# Designing a nanobody against a Marinobacter TonB domain

The target is the C-terminal region of a possible energy transducer, TonB, from an unclassified Marinobacter. The binder is a 117-residue nanobody.

Target sequence: MRHLSAYRDYPRRARRLGLQGTPVVMFEFDRAGQLLSYRLLEGSPHRILDDAALNMLKQASPFPPVPDDMTSETFRFQLPVAFQLR

Starting nanobody: QVQLAESGGGLVQPGGSLRLSCSASGGYFSIFFMGWYRQAPGKQRELVASIFGGGGGDTNYADSVKGRFTISRDNVEKRVYLEMNNLKPEDTAVYYCNAIGLFGQYWGQGTQVTVSS

The predicted pose of the binder on its target:
């Protein structure tokens, strides 16, 4: 479980073409770490990078359970996913 | 890979104060929660305090430390702190930094806190 794919799995074609950007994903999850909803909050110039960010999020779910002392039923998080060369 | 490193532990007299610090490297942006756990000899590890990395930065505390301990998070420096005041012998334990995020859960190596005369 520790050696998950890099959170920035740079698509090979995007890397070859030199495409860069930072899509921003908004998502919600529950106390058990289950992904409830997600959306692209802010797109990059390139759809291939946007799709890579969303796919990374889906592949990482389920997340570890939240700490027991948290009282909220759901949690909303904003994640910038940087695709930068070098 | 997120890596956590604690500092600030030590020996202190009852009633004293310590400040623990935990630095996070290698993926801080992906961390949803950070917190502190402690384990005394012969006891199970217990949650002391936790803080959410999104929204308003919700914090929560074990009843045994409420009013005495304060957790805070510095997103610029990528650190979490535990301010421990009015320390008691029962606070003696190894304190562990914990992070939960997109790619898993991470633990520091621990820092010893000893409250003794």
């Amino acid at each position: 479980m520790r050696h998950l794919s890099a959170y920035r799995d740079y698509p090979r074609r995007a890397r070859r073409l030199g495409l860069q950007g930072t899509p921003v994903v908004m998502f919600e999850f529950d106390r058990a770490g289950q992904l409830l909803s997600y959306r692209l909050l802010e797109g990059s110039p390139h759809r291939i990078l946007d799709d890579a960010a969303l796919n990374m999020l889906k592949q990482a779910s389920p997340f570890p359970p939240v700490p027991d002392d948290m009282t909220s039923e759901t949690f909303r998080f904003q994640l910038p996913v940087a695709f930068q060369l070098r | 890979q997120v890596q956590l490193a604690e500092s600030g532990g030590g020996l202190v007299q009852p009633g004293g104060s310590l400040r623990l610090s935990c630095s996070a490297s290698g993926g801080y942006f992906s961390i949803f929660f950070m917190g502190w756990y402690r384990q005394a000899p012969g006891k199970q590890r217990e949650l002391v305090a936790s803080i959410f990395g999104g929204g308003g930065g919700d914090t929560n505390y074990a009843d045994s430390v409420k009013g005495r301990f304060t957790i805070s998070r510095d997103n610029v420096e990528k650190r979490v702190y535990l301010e421990m005041n009015n320390l008691k012998p029962e606070d003696t334990a190894v304190y562990y930094c914990n992070a939960i995020g997109l790619f898993g859960q991470y633990w520091g190596q621990g820092t010893q806190v000893t409250v003794s005369s």

The site spans strands bearing target F27, F29, F75 and F77, a helical stretch around M56 and A60, and a loop from F63 to S72. Numbering is sequential along each chain and follows no antibody scheme. All structures and binding effects here are computed predictions, with no laboratory measurement behind them. Each design mutates the parent sequence, meaning the best one so far.

1. F103N/Q105V changes CDR3, where F103 rests on target M56 and A60, and Q105 grazes target P64. Carrying these mutations, the nanobody is probably a far weaker binder than the parent. No reliable pose emerges. Trading a ring on a nonpolar patch for a small polar amide is a plausible cause, though Q105V may contribute.

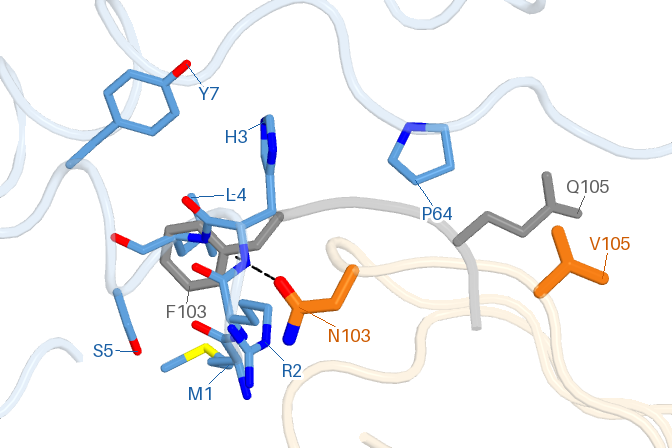
F103N/Q105V near target L4, Y7 and P64, with old side chains in gray, new ones in orange and target residues in blue. Only one of the repeated predictions is pictured each time, with dashes for its possible hydrogen bonds; the description keeps to bonds found in a majority of the models.

2. I31F/I100L alters I31 in CDR1, which brushes target F77, and I100 in CDR3, which lies against target P64 and P67. With this pair, the binder may well bind much less avidly. Its placement becomes uncertain. Both positions stay hydrophobic, so shape may be the problem: a bulkier ring at 31, or shifted branching at 100.

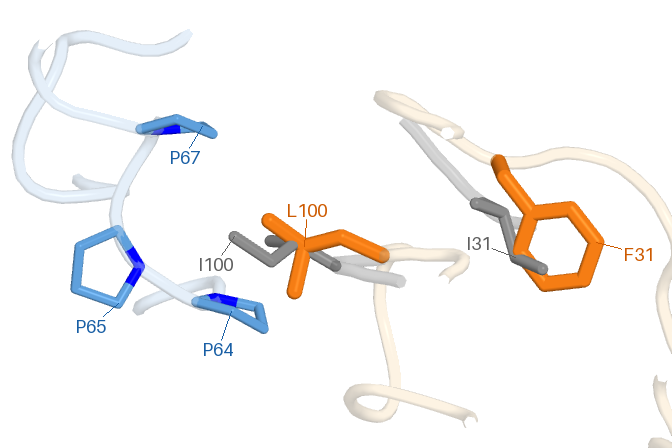
I31F/I100L near target P64, P65 and P67.

3. F32V/I100M replaces the same isoleucine along with F32, whose ring sits among target F27, F29, F63 and F77. The change leaves a far weaker predicted binder, again without a dependable pose. Valine may be too short to fill that aromatic pocket, and flexible methionine may suit the prolines poorly.

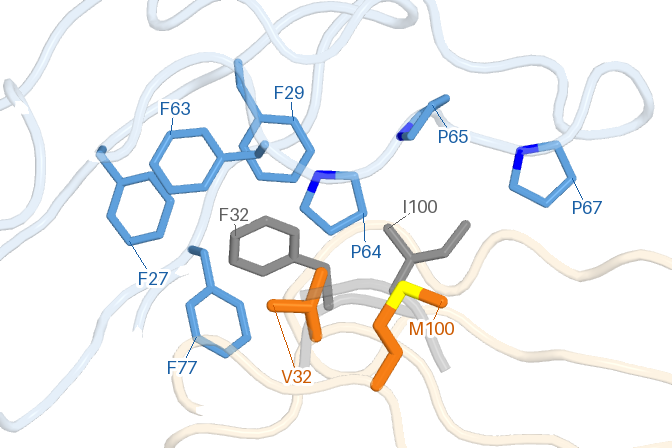
F32V/I100M with target F27, F29, F63, P64, P67 and F77.

4. F33K/G104N mutates F33, which contacts target F29, V66, P67, M70 and F75, and G104, which skims target P64. The modelled complex holds together much less tightly than the parent's. No convincing pose is found. Burying a lysine charge among nonpolar groups is likely costly, and losing glycine could also strain CDR3.

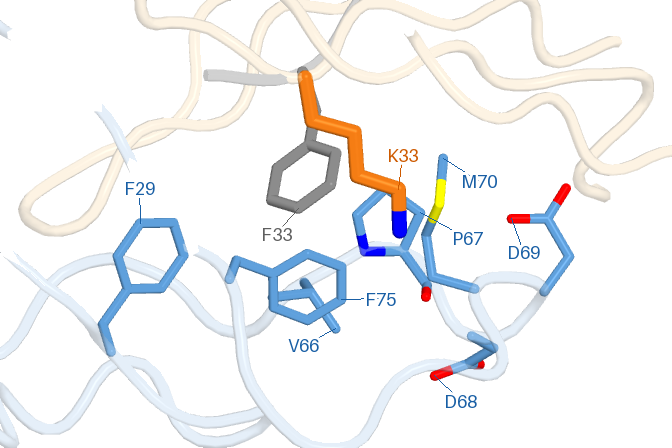
F33K, laid onto the earlier design's pose, amid target F29, V66, P67, M70 and F75.

5. F29M/S50H changes the binder's F29, which touches target L79, and S50 in CDR2, which meets target P67 and hydrogen-bonds to target D69. This variant is predicted to bind more tightly and becomes the parent sequence. M29 settles on target P80, while H50 keeps the D69 bond and packs against P67, D69 and M70. Binder N60 also gains a bond to D69, though it lets go of M70, and binder L102 leaves target M56. Fuller coverage of the loop may explain the gain, but either mutation could be responsible.

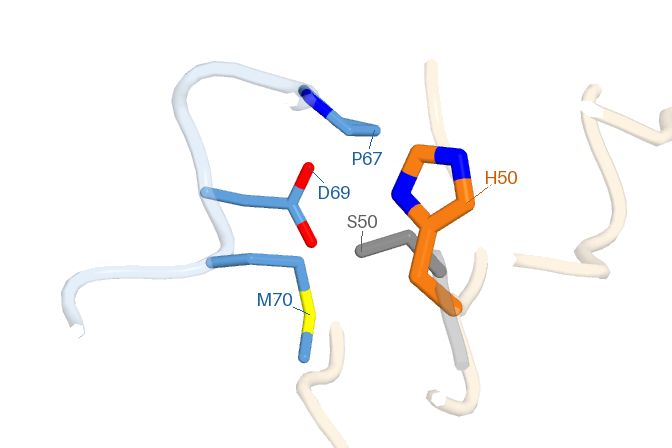
S50H beside target P67, D69 and M70.

6. F52I/G55I alters CDR2, where F52 lies on target F75 and F77, and G55 barely reaches target R76. Carrying both, the nanobody is probably a much weaker binder. I52 still meets both rings and I55 now leans on R76, so the contacts alone don't explain the drop. A flat ring at 52 or backbone freedom at 55 may matter.

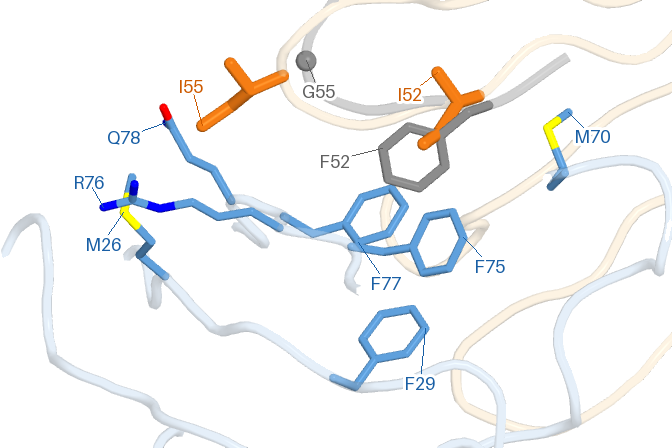
F52I/G55I against target F75, R76 and F77.

7. G101Y/F103M replaces G101, which grazes target P64, and F103, which in this parent covers target L4, Y7, M56 and A60. With these mutations, the binder may well grip far less avidly. Y101 adds no real contact, and M103 keeps L4 and Y7 but loses M56 and A60. Binder L102 picks up L4, which apparently cannot offset the lost helix packing or the added bulk at 101.

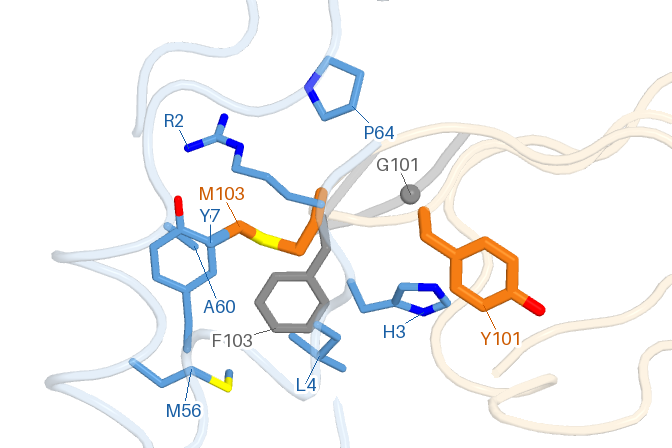
G101Y/F103M near target L4, Y7, M56, A60 and P64.

8. F32M/G101S revisits the ring in the target's phenylalanine pocket and the glycine beside target P64. The pair leaves an about equally good binder in the prediction, and the parent stays. M32 reaches the same phenylalanines, S101 only grazes P64, and binder L102 trades target A60 for F27. Methionine seems long enough to fill the pocket where valine may not be.

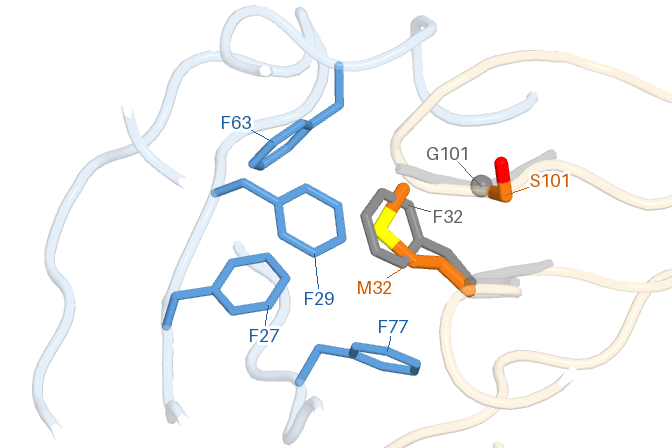
F32M/G101S with target F27, F29, F63 and F77.

9. H50S/D58I restores serine in place of the histidine bonded to target D69 and replaces D58, which lightly touches target M70 and S72. The computed complex is much looser than the parent's. S50 loses the bond and barely meets the loop, while I58 rests on M70. Binder F32 and F33 also shed contacts, despite gains at F52 and L102. A larger residue at 50 may help seat the whole interface, although D58I is not ruled out.

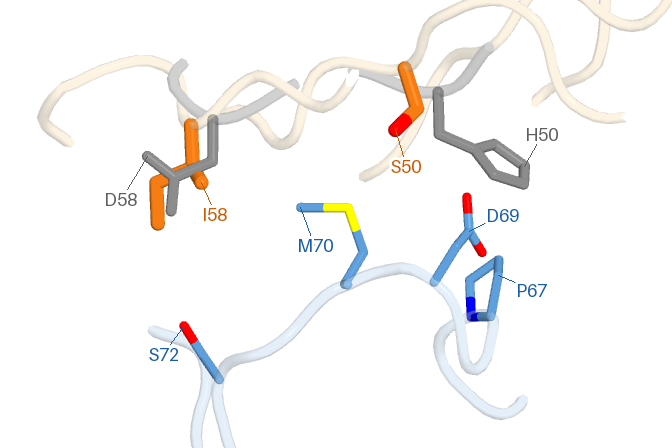
H50S/D58I beside target P67, D69, M70 and S72.

10. F52L/I100V swaps the ring on target F75 and F77 and shortens the isoleucine on target P64 and P67. Here the binder is expected to hold the target far more loosely. L52 finds no steady partner, and V100 retains only P64. Both smaller side chains probably leave gaps.

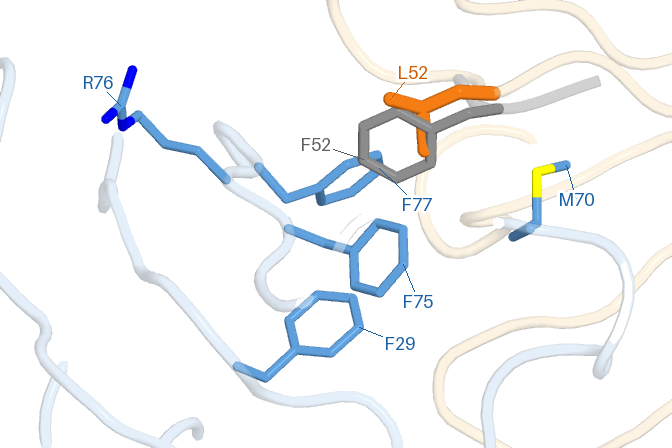
F52L near target M70, F75 and F77.

11. G53K/G54I adds side chains to CDR2 glycines, both brushing target F77 and G54 also brushing target R76. Carrying them, the nanobody is probably a far weaker binder. K53 and I54 both pack on F77, so missing contacts are no explanation. The loop may need backbone angles that glycine adopts most easily.

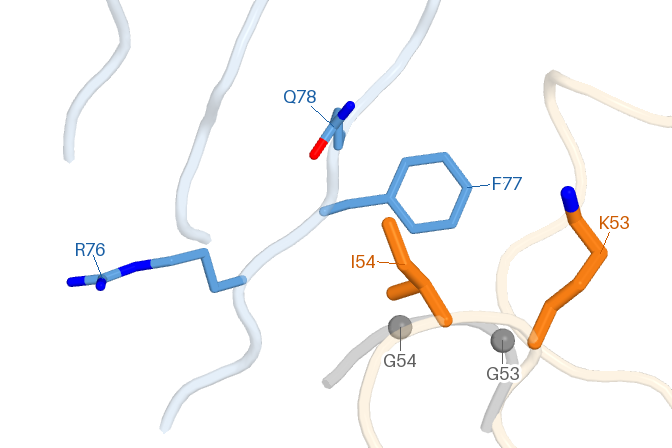
G53K/G54I beside target R76, F77 and Q78.

12. F52Y/Y106W adds a hydroxyl to the ring on target F75 and F77 and enlarges Y106, which just touches target L4. With both, the binder may well bind about as before, so the parent is kept. Y52 preserves the packing and hydrogen-bonds to the backbone of target R76, while W106 has no lasting contact. Keeping the ring seems sufficient, and the new bond may only repay the cost of shedding water.

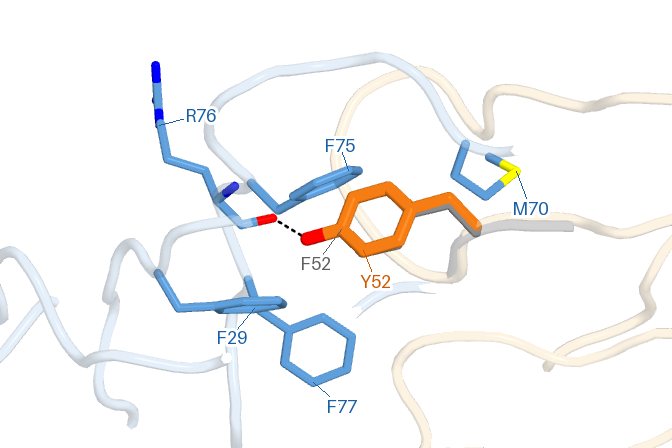
F52Y with target F75, R76 and F77.

13. M29F/F33L reverts the methionine on target P80 and replaces the ring on target V66, P67, M70 and F75. This leaves a much weaker predicted binder. The pose shifts: binder F29 returns to target L79, and L33 keeps only P67 and M70. Binder F32 loses target F27 and F63, and H50 loses its packing on D69, while L102 gains F27. Leucine may be too small to brace the interface, though the reversion could share the blame.

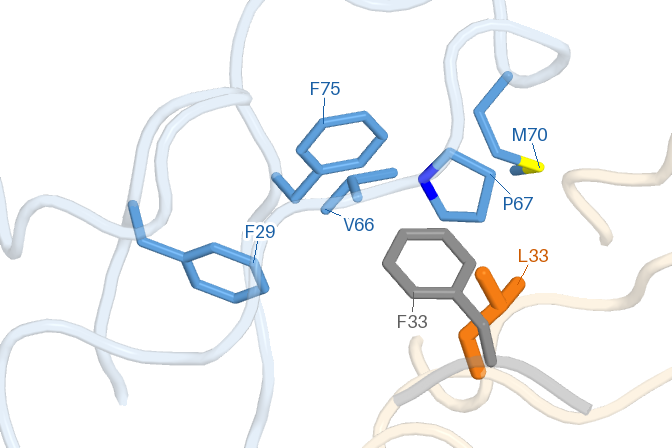
F33L among target V66, P67, M70 and F75.

14. L102F/F103I changes L102, on target A60 and F63, and F103, on target L4, Y7, M56 and A60. The modelled complex binds less tightly than the parent's. F102 spreads onto target L4, M56, L57 and L79 while keeping the old partners, and I103 leaves the helix around M56 to lie on target R2, H3, L4 and Y7. The wider contact may come with a poorer fit.

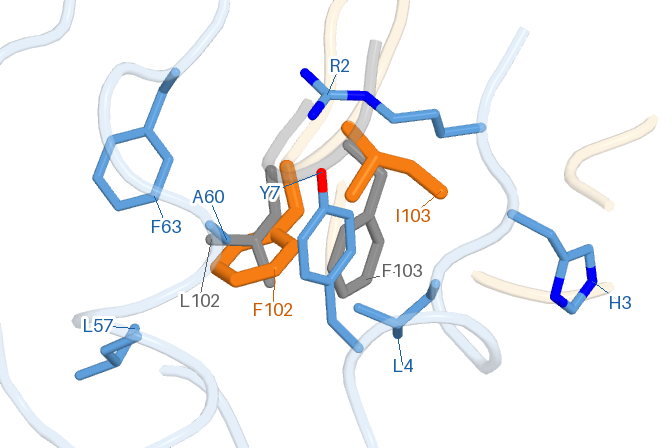
L102F/F103I with target R2, H3, L4, Y7, L57, A60 and F63.

15. D58V/Y106H replaces the aspartate near target M70 and S72 and the tyrosine near target L4. The predicted binding is about the same, and the parent stands. V58 rests on M70, and H106 makes no steady contact. Position 58 evidently tolerates a branched hydrophobe, which hints that losing histidine was the larger problem in design 9.

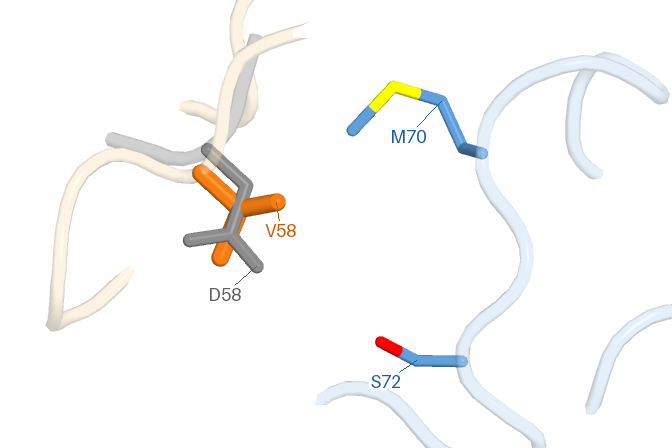
D58V beside target M70 and S72.

16. H50R/D58K puts positive charges in place of the histidine on target P67, D69 and M70 and the aspartate near target S72. Carrying this pair, the nanobody is probably a stronger binder, and it becomes the parent sequence. R50 keeps the loop packing and forms a salt bridge with D69, while K58 hydrogen-bonds to S72. Binder N60 gives up a hydrogen bond to D69 but still bonds to its backbone. Better charge matching with this acidic loop is the likely reason, though the mutations' shares cannot be separated.

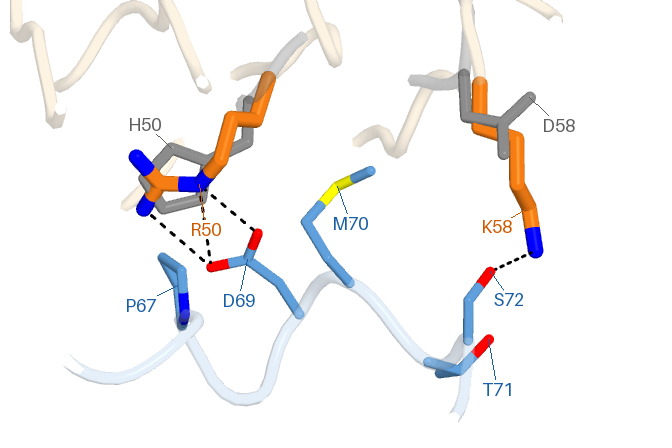
H50R/D58K with target P67, D69, M70 and S72.

The best design overall is design 16, which carries F29M/S50R/D58K relative to the start. It is predicted to bind far better than the starting nanobody, with a confidently modelled interface.

Final nanobody: QVQLAESGGGLVQPGGSLRLSCSASGGYMSIFFMGWYRQAPGKQRELVARIFGGGGGKTNYADSVKGRFTISRDNVEKRVYLEMNNLKPEDTAVYYCNAIGLFGQYWGQGTQVTVSS

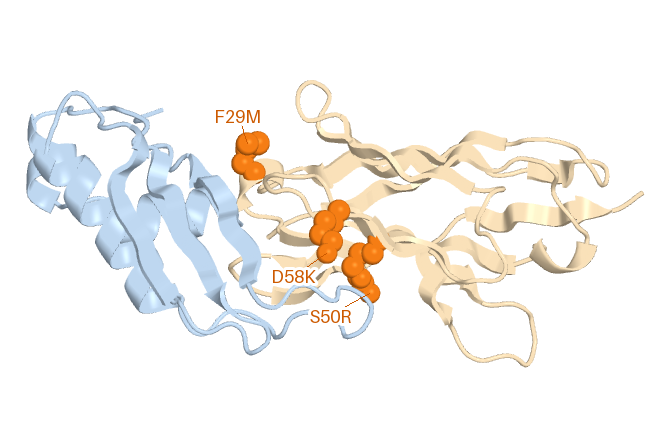
The final complex, with the target in pale blue, the binder in pale orange and side chains that differ from the start as orange spheres.

The predictions favor a hydrophobic core with charged partners at its edge. On the binder, position 32 needs a large nonpolar side chain, phenylalanine or methionine, for the target's phenylalanine pocket. Phenylalanine suits 33, and phenylalanine or tyrosine suits 52. Isoleucine at 100 fits the target's prolines, and leucine at 102 covers target A60 and F63. Around the edge, the favored combination is methionine at 29 against target P80, arginine at 50 paired with target D69, and lysine at 58 reaching target S72.

Since every design pairs mutations, the cautions are inferences. The predictions argue against short or charged residues in the core, against giving up the rings at 33, 52 or 103, and against bulky replacements for the glycines at 53 to 55 and 101. Extra contacts alone are a poor guide, as several designs gain them and are still predicted to bind more weakly.